# Design review: a three-helix contact face on a Burkholderiales cytochrome c domain

The binder covers a shallow, mixed patch on the cytochrome c domain-containing protein from Burkholderiales: a helical stretch, nearby loops, and exposed backbone beside greasy side chains. The patch includes both cysteines of the Cys-X-X-Cys-His motif, where cytochromes c attach heme. Every structure and outcome below was computed by structure prediction; nothing was measured at the bench.

Target sequence: MRALWWGLASWLSLCIPQAHAEDGAALFSQHCAACHQADGSGTVGLAPALKGEHWQRLGTDRNYLAQVIMHGLSGPIVVNGQRFVGSMPAFAGQLSDEQLSAIATHLQGLQERPGPAYSAQDFASVRASAGSPPQSRALRTQLLK

Starting binder sequence: SEEEEAERLARENGFDGSQMTQIIARVARERGPERAARVTRIYRRLLRRAPRNNGRFSRHDRRVLRRFFRVQAGEPIPDDLFDDDDQ

In silico complex, binder last:
Amino acid sequence: MRALWWGLASWLSLCIPQAHAEDGAALFSQHCAACHQADGSGTVGLAPALKGEHWQRLGTDRNYLAQVIMHGLSGPIVVNGQRFVGSMPAFAGQLSDEQLSAIATHLQGLQERPGPAYSAQDFASVRASAGSPPQSRALRTQLLK
Amino acid sequence: SEEEEAERLARENGFDGSQMTQIIARVARERGPERAARVTRIYRRLLRRAPRNNGRFSRHDRRVLRRFFRVQAGEPIPDDLFDDDDQ
């Protein structure tokens, strides 16, 4: 009798990832890839690359990527020698912390950045903190020194 | 660069890249990612054409910009937003 109950509990435990069943690649395709391309290479005149050597420096603060996705980024930046003057929209009002963390983890893989996957708590913490598109640009400037 | 000149020309016609990111994000939500990717391609081709046309947008490209402007103003996404011909 006890062995049958343990077998059922084991199968139920395999359903735990439903809250993390968000497909970061699919969400990136749905919300991001039209501007950034599926491979994160960016679009000249519209959206910067989301991969390349500069992301190793930007990734030294895990909050940078989260702040940009949550709160947006505005004003001029230079990426790979190209000037970008548009804005990155804020996604705080459109996507849950679970969805945002899945997207960020997907991007971490594209960027080949080390460290743990992003969690919903990482994004809940950034959502609770004040942020703005100019603050995202200021943090970028600091990290690329 | 050619991209900087094209963005300047779009701005002189009342349009810039920050408006395009908002439009494309809206298209992705309402019409799906493939349609959003098509809008990106249309805009990018428009940006590449302007420097080669003596720094001027053609009549066709001004029509394309006008469709973007109407979507930016909150009008419904028209089916011809996805057309890339002189229609």
């Amino acid at each position: 009798m006890r062995a049958l109950w343990w077998g059922l509990a084991s199968w139920l435990s395999l359903c735990i990832p439903q809250a993390h069943a968000e497909d970061g690649a699919a969400l990136f395709s749905q919300h991001c890839a039209a501007c950034h391309q599926a491979d994160g290479s960016g679009t000249v005149g519209l959206a910067p690359a989301l991969k390349g050597e500069h992301w190793q420096r930007l990734g030294t603060d895990r909050n940078y990527l989260a702040q940009v996705i949550m709160h947006g980024l505005s004003g001029p930046i230079v990426v790979n020698g190209q000037r970008f003057v548009g804005s990155m929209p804020a996604f705080a009002g459109q996507l849950s912390d679970e969805q945002l963390s899945a997207i960020a983890t997907h991007l971490q893989g594209l960027q080949e950045r080390p460290g743990p996957a992003y969690s919903a708590q990482d994004f809940a913490s950034v959502r609770a903190s004040a942020g703005s598109p100019p603050q995202s640009r200021a943090l970028r400037t600091q990290l690329l020194k | 660069s050619e991209e900087e000149e094209a963005e300047r020309l779009a701005r002189e016609n009342g349009f810039d890249g920050s408006q395009m990111t908002q439009i494309i994000a809206r298209v992705a939500r309402e019409r799906g990612p493939e349609r959003a990717a098509r809008v990106t391609r249309i805009y990018r081709r428009l940006l590449r054409r302007a420097p080669r046309n003596n720094g001027r947008f053609s009549r066709h490209d001004r029509r394309v910009l006008r469709r973007f402007f109407r979507v930016q103003a909150g009008e419904p996404i028209p089916d011809d937003l996805f057309d890339d011909d002189d229609q």

In the starting model, three binder helices met the target. On helix 1, Glu3 and Glu7 lay against the target's Val44 and Gly45. On helix 2, Ser18, Thr21 and Ile24 covered Cys35, Leu46, Gly86, Ser87 and Pro89, while Arg29 hydrogen-bonded to Gln94. On helix 3, Pro33, Thr40, Tyr43 and Arg44 reached Gln30, Ala34, Leu46 and Thr43. This was the first parent sequence.

## p.Glu3Asn, p.Gly17Ser and p.Ala28Gln

Incorporating p.Glu3Asn, p.Gly17Ser and p.Ala28Gln together was predicted to boost affinity by a large margin. Glu3, on helix 1, had only lain against the target's Val44. Asn3 hydrogen-bonded through its side chain to the backbone of Gly45 and Arg83, and through its own backbone to Gln82. On helix 2, Ser17 stayed marginal, as Gly17 had been, while Gln28 replaced a backbone bond to Gln30 with a side-chain bond to the backbone of His31. Binder Ser1 and Glu2 also gained contacts. Small or neutral polar side chains probably suit this exposed backbone, but the three mutations were not separated. All three passed into the parent sequence.

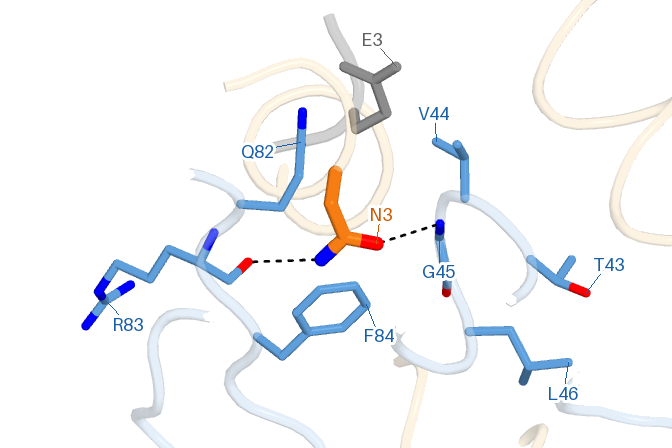
Close-up of p.Glu3Asn, with the old side chain in gray, the new one in orange and target residues, including Gly45, Gln82 and Arg83, in blue. Dashes in these pictures mark polar contacts in a single prediction; the discussion ignores those that don't recur across predictions.

## p.Ser17Asp

For the p.Ser17Asp variant, the predicted binding affinity declined. Position 17 opens helix 2, where Ser17 had only grazed the target's Gly45, Leu46 and Gly86. Asp17 made more local contacts, touching Leu46, Phe84 and Val85 and hydrogen-bonding to the backbone of Val85 and Gly86. Meanwhile, binder Ser1 lost its contacts with Gln82 and Arg83, and Glu2 lost its backbone bond to Gln82. The local gains apparently did not repay those losses. The parent sequence kept Ser17.

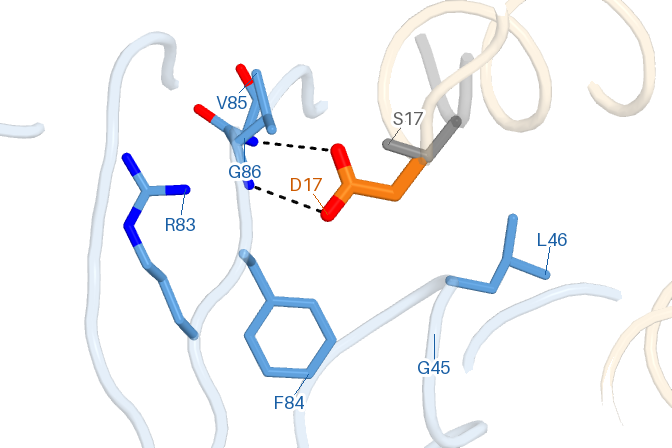
Close-up of p.Ser17Asp near target residues Leu46, Phe84, Val85 and Gly86.

## p.Ser1Leu, p.Ser18Tyr and p.Thr40Met

The combination of p.Ser1Leu, p.Ser18Tyr and p.Thr40Met had a clear consequence for modelled complex formation with the target: a large loss. In the parent sequence, Ser1 hydrogen-bonded to Gln82 and the backbone of Arg83, Ser18 to the backbone of Ser87, and Thr40, on helix 3, to the backbone of Ala34. The mutant could not be placed reliably on the target, so its new contacts cannot be read. Leucine and methionine cannot make such side-chain hydrogen bonds, and tyrosine is far bulkier than serine, which may have contributed. The share of each mutation is unknown, and the parent sequence stood.

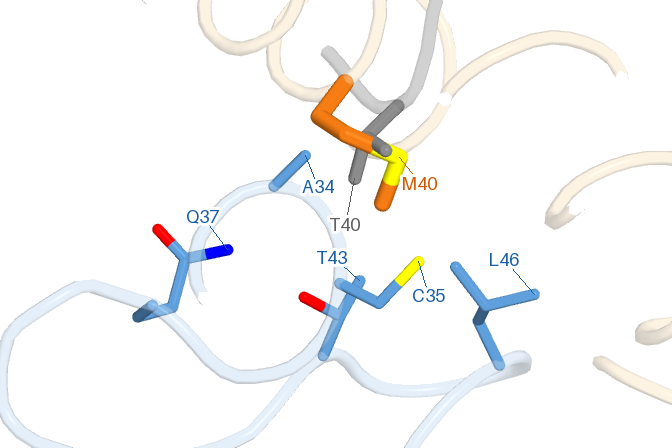
Close-up of p.Thr40Met near target residues Ala34, Cys35, Thr43 and Leu46.

## p.Ala25Met

The binder was changed by p.Ala25Met, and what followed for binding was a predicted enhancement. Ala25, on helix 2, had no lasting contact with the target. Met25 lay against Pro89 and Phe91. A longer, flexible, hydrophobic side chain probably suits this greasy spot, which alanine was too short to fill. As the only mutation in this mutant, it earned its place in the parent sequence.

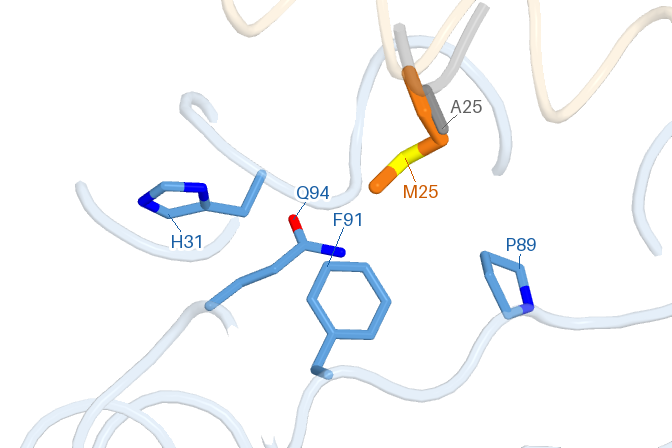
Close-up of p.Ala25Met near target residues Pro89 and Phe91.

## p.Ser1Asp

Incorporating p.Ser1Asp was not predicted to alter affinity. Ser1 sits in the loop before helix 1, where it touched the target's Gln82 and hydrogen-bonded to the backbone of Arg83. Asp1 kept both contacts, plausibly because it is also small and polar. The parent sequence kept Ser1.

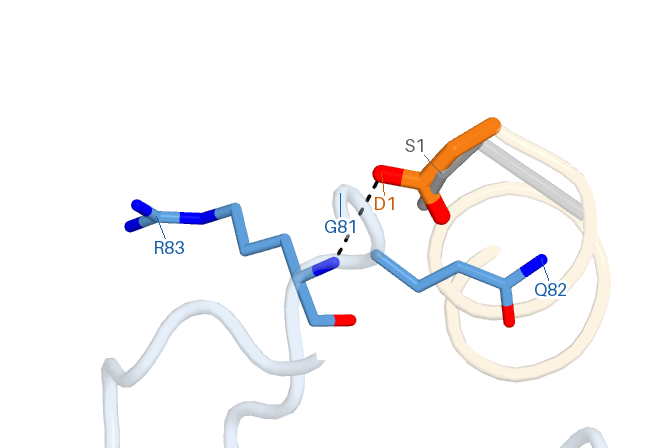
Close-up of p.Ser1Asp near target residues Gly81, Gln82 and Arg83.

## p.Glu7Val

For the p.Glu7Val variant, the predicted binding affinity declined. Glu7, on helix 1, had lain against the target's Gly45 and hydrogen-bonded to the backbone of Val85. Val7 came only marginally close to either residue, and the backbone bonds from binder Glu2 and Asn3 to Gln82 disappeared too. Valine's side chain cannot hydrogen-bond, which probably explains at least part of the decline. Glu7 stayed in the parent sequence.

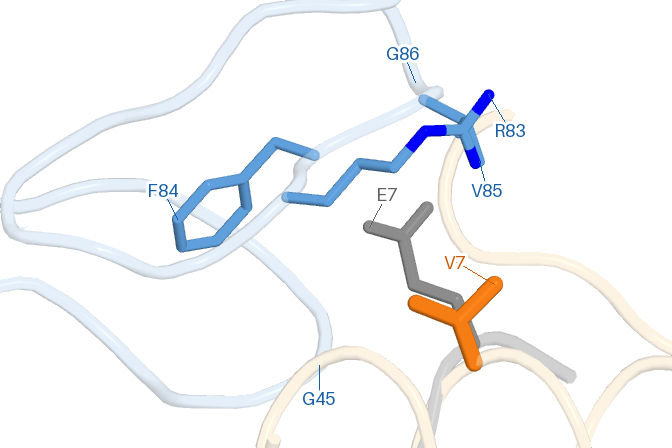
Close-up of p.Glu7Val near target residues Gly45, Val85 and Gly86.

## p.Thr21Met, p.Met25Leu and p.Tyr43Phe

Together, p.Thr21Met, p.Met25Leu and p.Tyr43Phe had a consequence for modelled complex formation with the target: a loss. On helix 2, Thr21 had touched only Pro89, while Met21 reached Cys35, Leu46 and Pro89. Leu25 kept Pro89 but gave up Phe91. On helix 3, Tyr43 had been marginal to Gly45, and Phe43 lay against Leu46. Hydrophobic contact grew overall, so the contacts do not explain the decline, and no single mutation can be blamed. The parent sequence was unchanged.

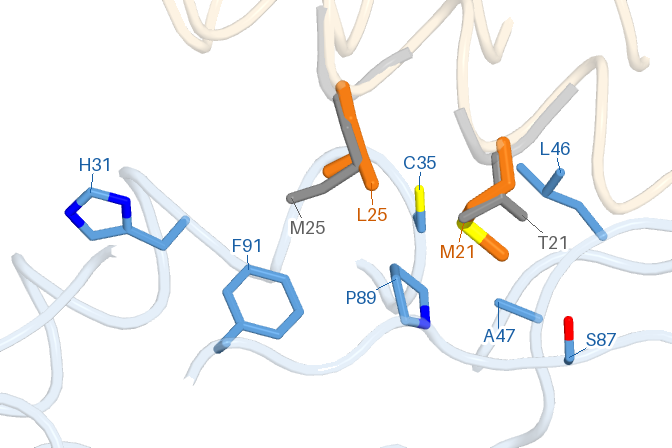
Close-up of p.Thr21Met and p.Met25Leu near target residues Cys35, Leu46, Pro89 and Phe91.

## p.Asp16Ser

The binder was changed by p.Asp16Ser, with no net effect predicted for binding. Position 16 lies in the loop between helices 1 and 2, and neither Asp16 nor Ser16 held any contact with the target. Losing a negative charge there seems to matter little. The parent sequence kept Asp16.

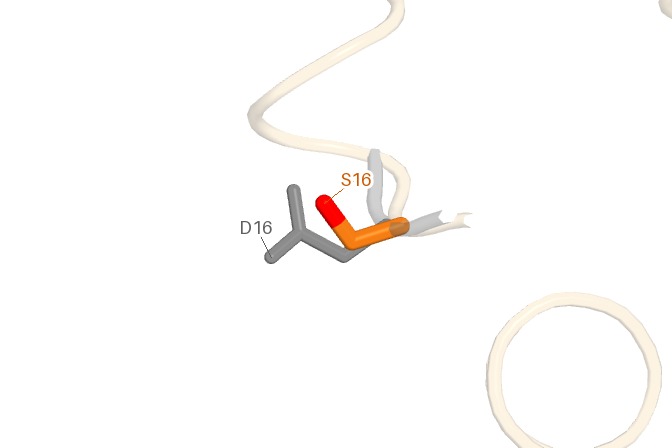
Close-up of p.Asp16Ser, with no target residue close enough to be drawn.

## p.Ile24Val, p.Arg35Ala and p.Phe69Arg

Incorporating p.Ile24Val, p.Arg35Ala and p.Phe69Arg was not predicted to alter affinity. Ile24, on helix 2, had lain against the target's Cys35 and Leu46. Val24 kept Cys35 and lost Leu46, which binder Thr40 then touched instead. Positions 35, on helix 3, and 69, on helix 4, had no lasting target contact before or after. Valine is shorter than isoleucine but still hydrophobic, which may be enough here. None of the three was carried forward.

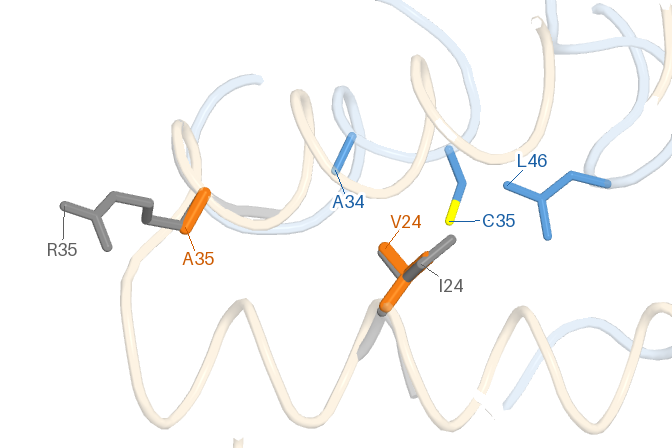
Close-up of p.Ile24Val and p.Arg35Ala near target residues Ala34, Cys35 and Leu46.

## p.Ser1Asp, p.Asn3Glu and p.Gln28Gly

For the variant combining p.Ser1Asp, p.Asn3Glu and p.Gln28Gly, the predicted binding affinity declined sharply. Glu3 lay against the target's Val44 and Gln82 but lost Asn3's hydrogen bonds to Gly45, Gln82 and Arg83. Gly28 lost Gln28's bonds to the backbone of Gln30 and His31. Asp1 lost its contacts as well, although p.Ser1Asp alone had kept them, so that mutation is unlikely to explain the drop by itself. Losing so many polar contacts at once fits the result, but p.Asn3Glu and p.Gln28Gly were not separated. The parent sequence stood.

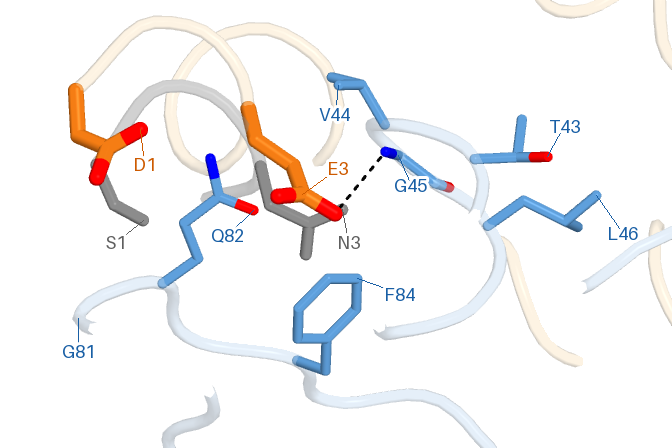
Close-up of p.Asn3Glu and p.Ser1Asp near target residues Val44, Gly45, Gln82 and Phe84.

## p.Phe57Met

The consequence of p.Phe57Met for modelled complex formation with the target was no difference. Position 57 is in the loop after helix 3, and neither side chain touched the target. Both are hydrophobic, so the swap was also mild. The parent sequence kept Phe57.

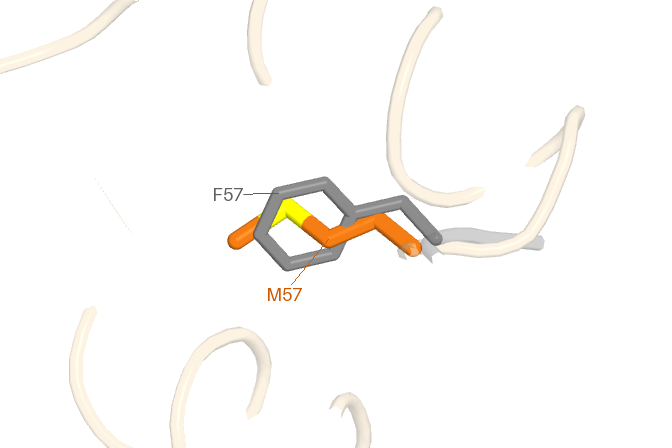
Close-up of p.Phe57Met, with no target residue close enough to be drawn.

## p.Pro51Leu

The binder was changed by p.Pro51Leu, and the prediction showed no net effect on binding. Position 51, on helix 3, was clear of the target with either residue. Elsewhere, binder Glu7 gained a contact with Val85, without visible benefit. Pro51 stayed in the parent sequence.

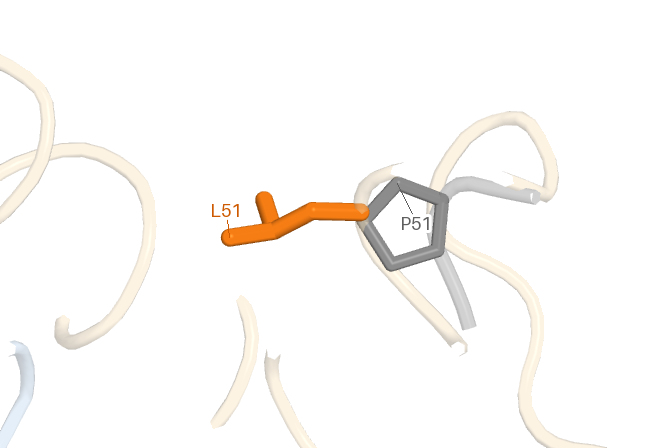
Close-up of p.Pro51Leu, with no target residue close enough to be drawn.

## p.Ile24Val

Incorporating p.Ile24Val by itself was not predicted to alter affinity. As in the earlier combination, Val24 kept the target's Cys35 and lost Leu46, while binder Thr40 picked up Leu46. This supports the inference that a slightly smaller hydrophobic side chain is tolerated here. The parent sequence kept Ile24.

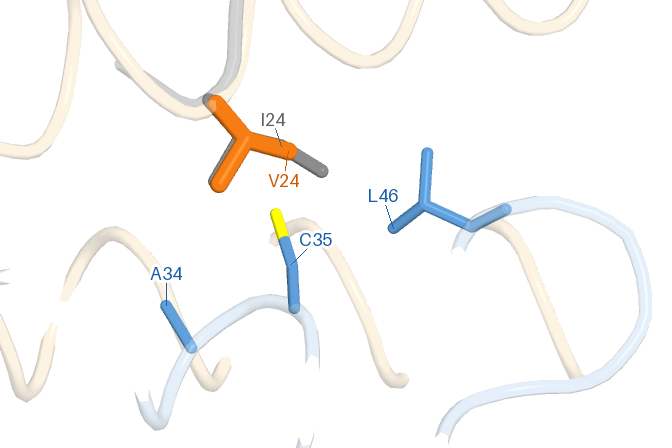
Close-up of p.Ile24Val near target residues Ala34, Cys35 and Leu46.

## p.Glu4Tyr, p.Glu7Asp and p.Tyr43Glu

For the variant carrying p.Glu4Tyr, p.Glu7Asp and p.Tyr43Glu, the predicted binding affinity declined. Glu4, on helix 1, had formed a salt bridge with the target's Arg83; Tyr4, which is uncharged, only grazed it. Asp7 touched Val85 but lost Glu7's contact with Gly45 and its hydrogen bond to the Val85 backbone, perhaps because aspartate is shorter. Glu43 lost a contact that was already marginal. The weakened helix 1 contacts fit the decline, though the mutations cannot be ranked. The parent sequence was kept.

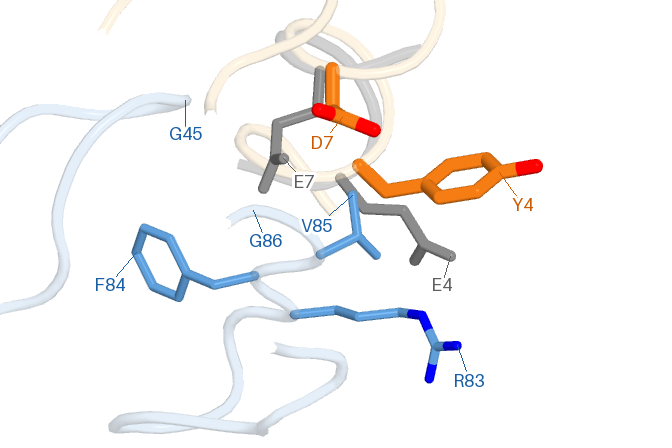
Close-up of p.Glu7Asp and p.Glu4Tyr near target residues Gly45, Arg83 and Val85.

## p.Met25Leu, p.Gln28Gly and p.Ala73Arg

Joining p.Met25Leu, p.Gln28Gly and p.Ala73Arg had this consequence for modelled complex formation with the target: no difference. Leu25 kept Phe91 and lost Pro89. Gly28 gave up its hydrogen bonds and came only marginally near Gln30. Position 73, on helix 4, stayed clear of the target. New contacts arose elsewhere, including a hydrogen bond from binder Arg44 to the backbone of Val44, and may have offset the losses. The parent sequence did not change.

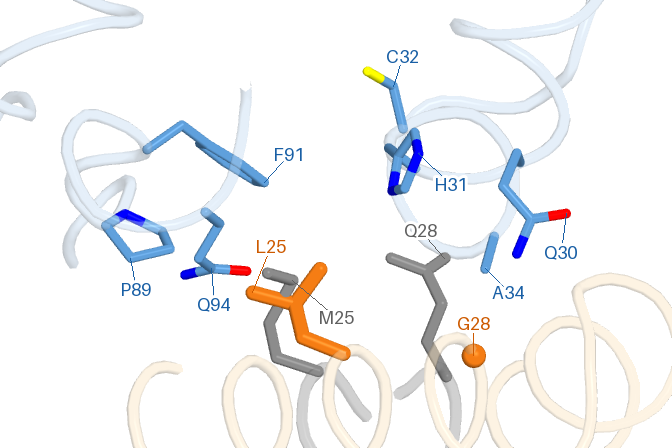
Close-up of p.Met25Leu and p.Gln28Gly near target residues Gln30, His31, Pro89 and Phe91.

## p.Gln22Asp

The binder was changed by p.Gln22Asp, and no net effect on binding was predicted. Position 22 is on helix 2, but neither Gln22 nor Asp22 held a lasting contact with the target. The added negative charge apparently had nothing close enough to help or harm. Gln22 stayed in the parent sequence.

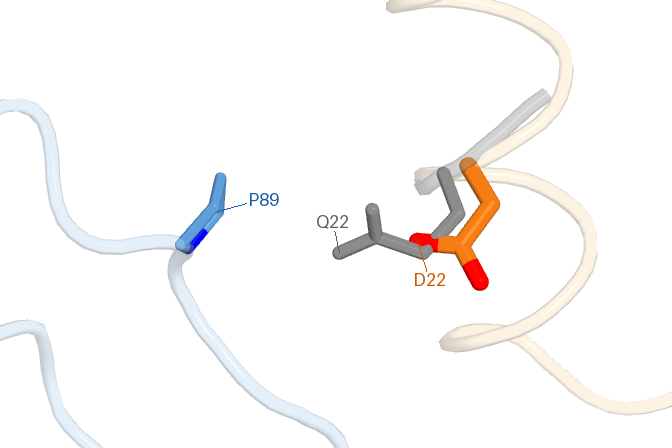
Close-up of p.Gln22Asp near target residue Pro89.

## p.Phe69Arg

Incorporating p.Phe69Arg alone was not predicted to alter affinity. Phe69, on helix 4, did not touch the target, and neither did Arg69. Even this change from aromatic to positively charged was tolerated, consistent with a position remote from the interface. The parent sequence kept Phe69.

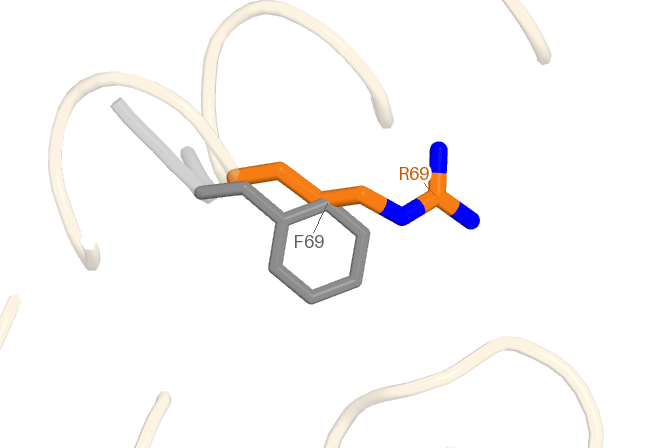
Close-up of p.Phe69Arg, with no target residue close enough to be drawn.

## The best design

The best design overall was the parent sequence as it stood after p.Ala25Met. It carried p.Glu3Asn, p.Gly17Ser, p.Ala25Met and p.Ala28Gln, and its predicted binding was far better than that of the starting design.

Final binder sequence: SENEEAERLARENGFDSSQMTQIIMRVQRERGPERAARVTRIYRRLLRRAPRNNGRFSRHDRRVLRRFFRVQAGEPIPDDLFDDDDQ

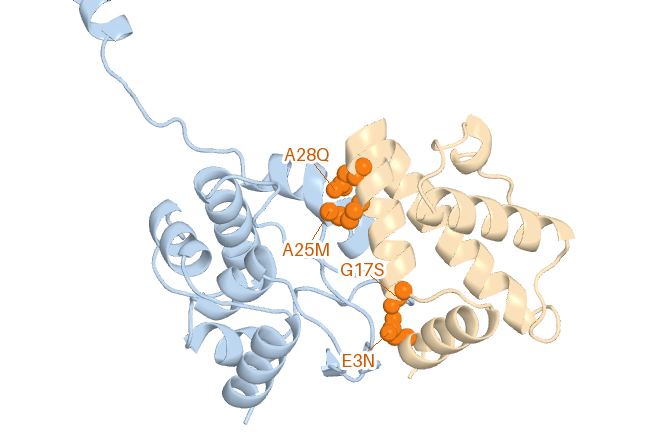
The whole final complex, with the target in pale blue, the binder in pale orange and the side chains that differ from the start as orange spheres.

## What this target wants from a binder

The predictions favor a polar helix 1 against the target's Gly45 and the strand from Gln82 to Phe84. Asn3 looks best suited to the exposed backbone there, though it was always tested in company. Glu7 has the firmest support: valine was worse alone, and aspartate was worse in a combination. Glu4 offers a salt bridge to Arg83 that is probably worth keeping. At position 1, serine and aspartate were interchangeable when tested alone.

Helix 2 needs hydrophobic side chains facing Cys35, Leu46, Pro89 and Phe91. Methionine at 25 clearly beat alanine; leucine there was neutral in one combination and part of a worse one in another. Isoleucine or valine serves at 24. More grease is not automatically better, since enlarging Thr21 was part of a mutant that declined. Ser17 is preferable to aspartate, despite aspartate's extra local contacts. Gln28 makes good polar contacts, but glycine was tolerated in one combination, so its value remains uncertain.

Ser18 and Thr40 hydrogen-bond to target backbone and are best left small and polar, although their replacements were only tested together with a change at position 1. Positions 16, 22, 51, 57 and 69 tolerated the single mutations tried, so they offer freedom to tune other properties but little leverage on predicted binding.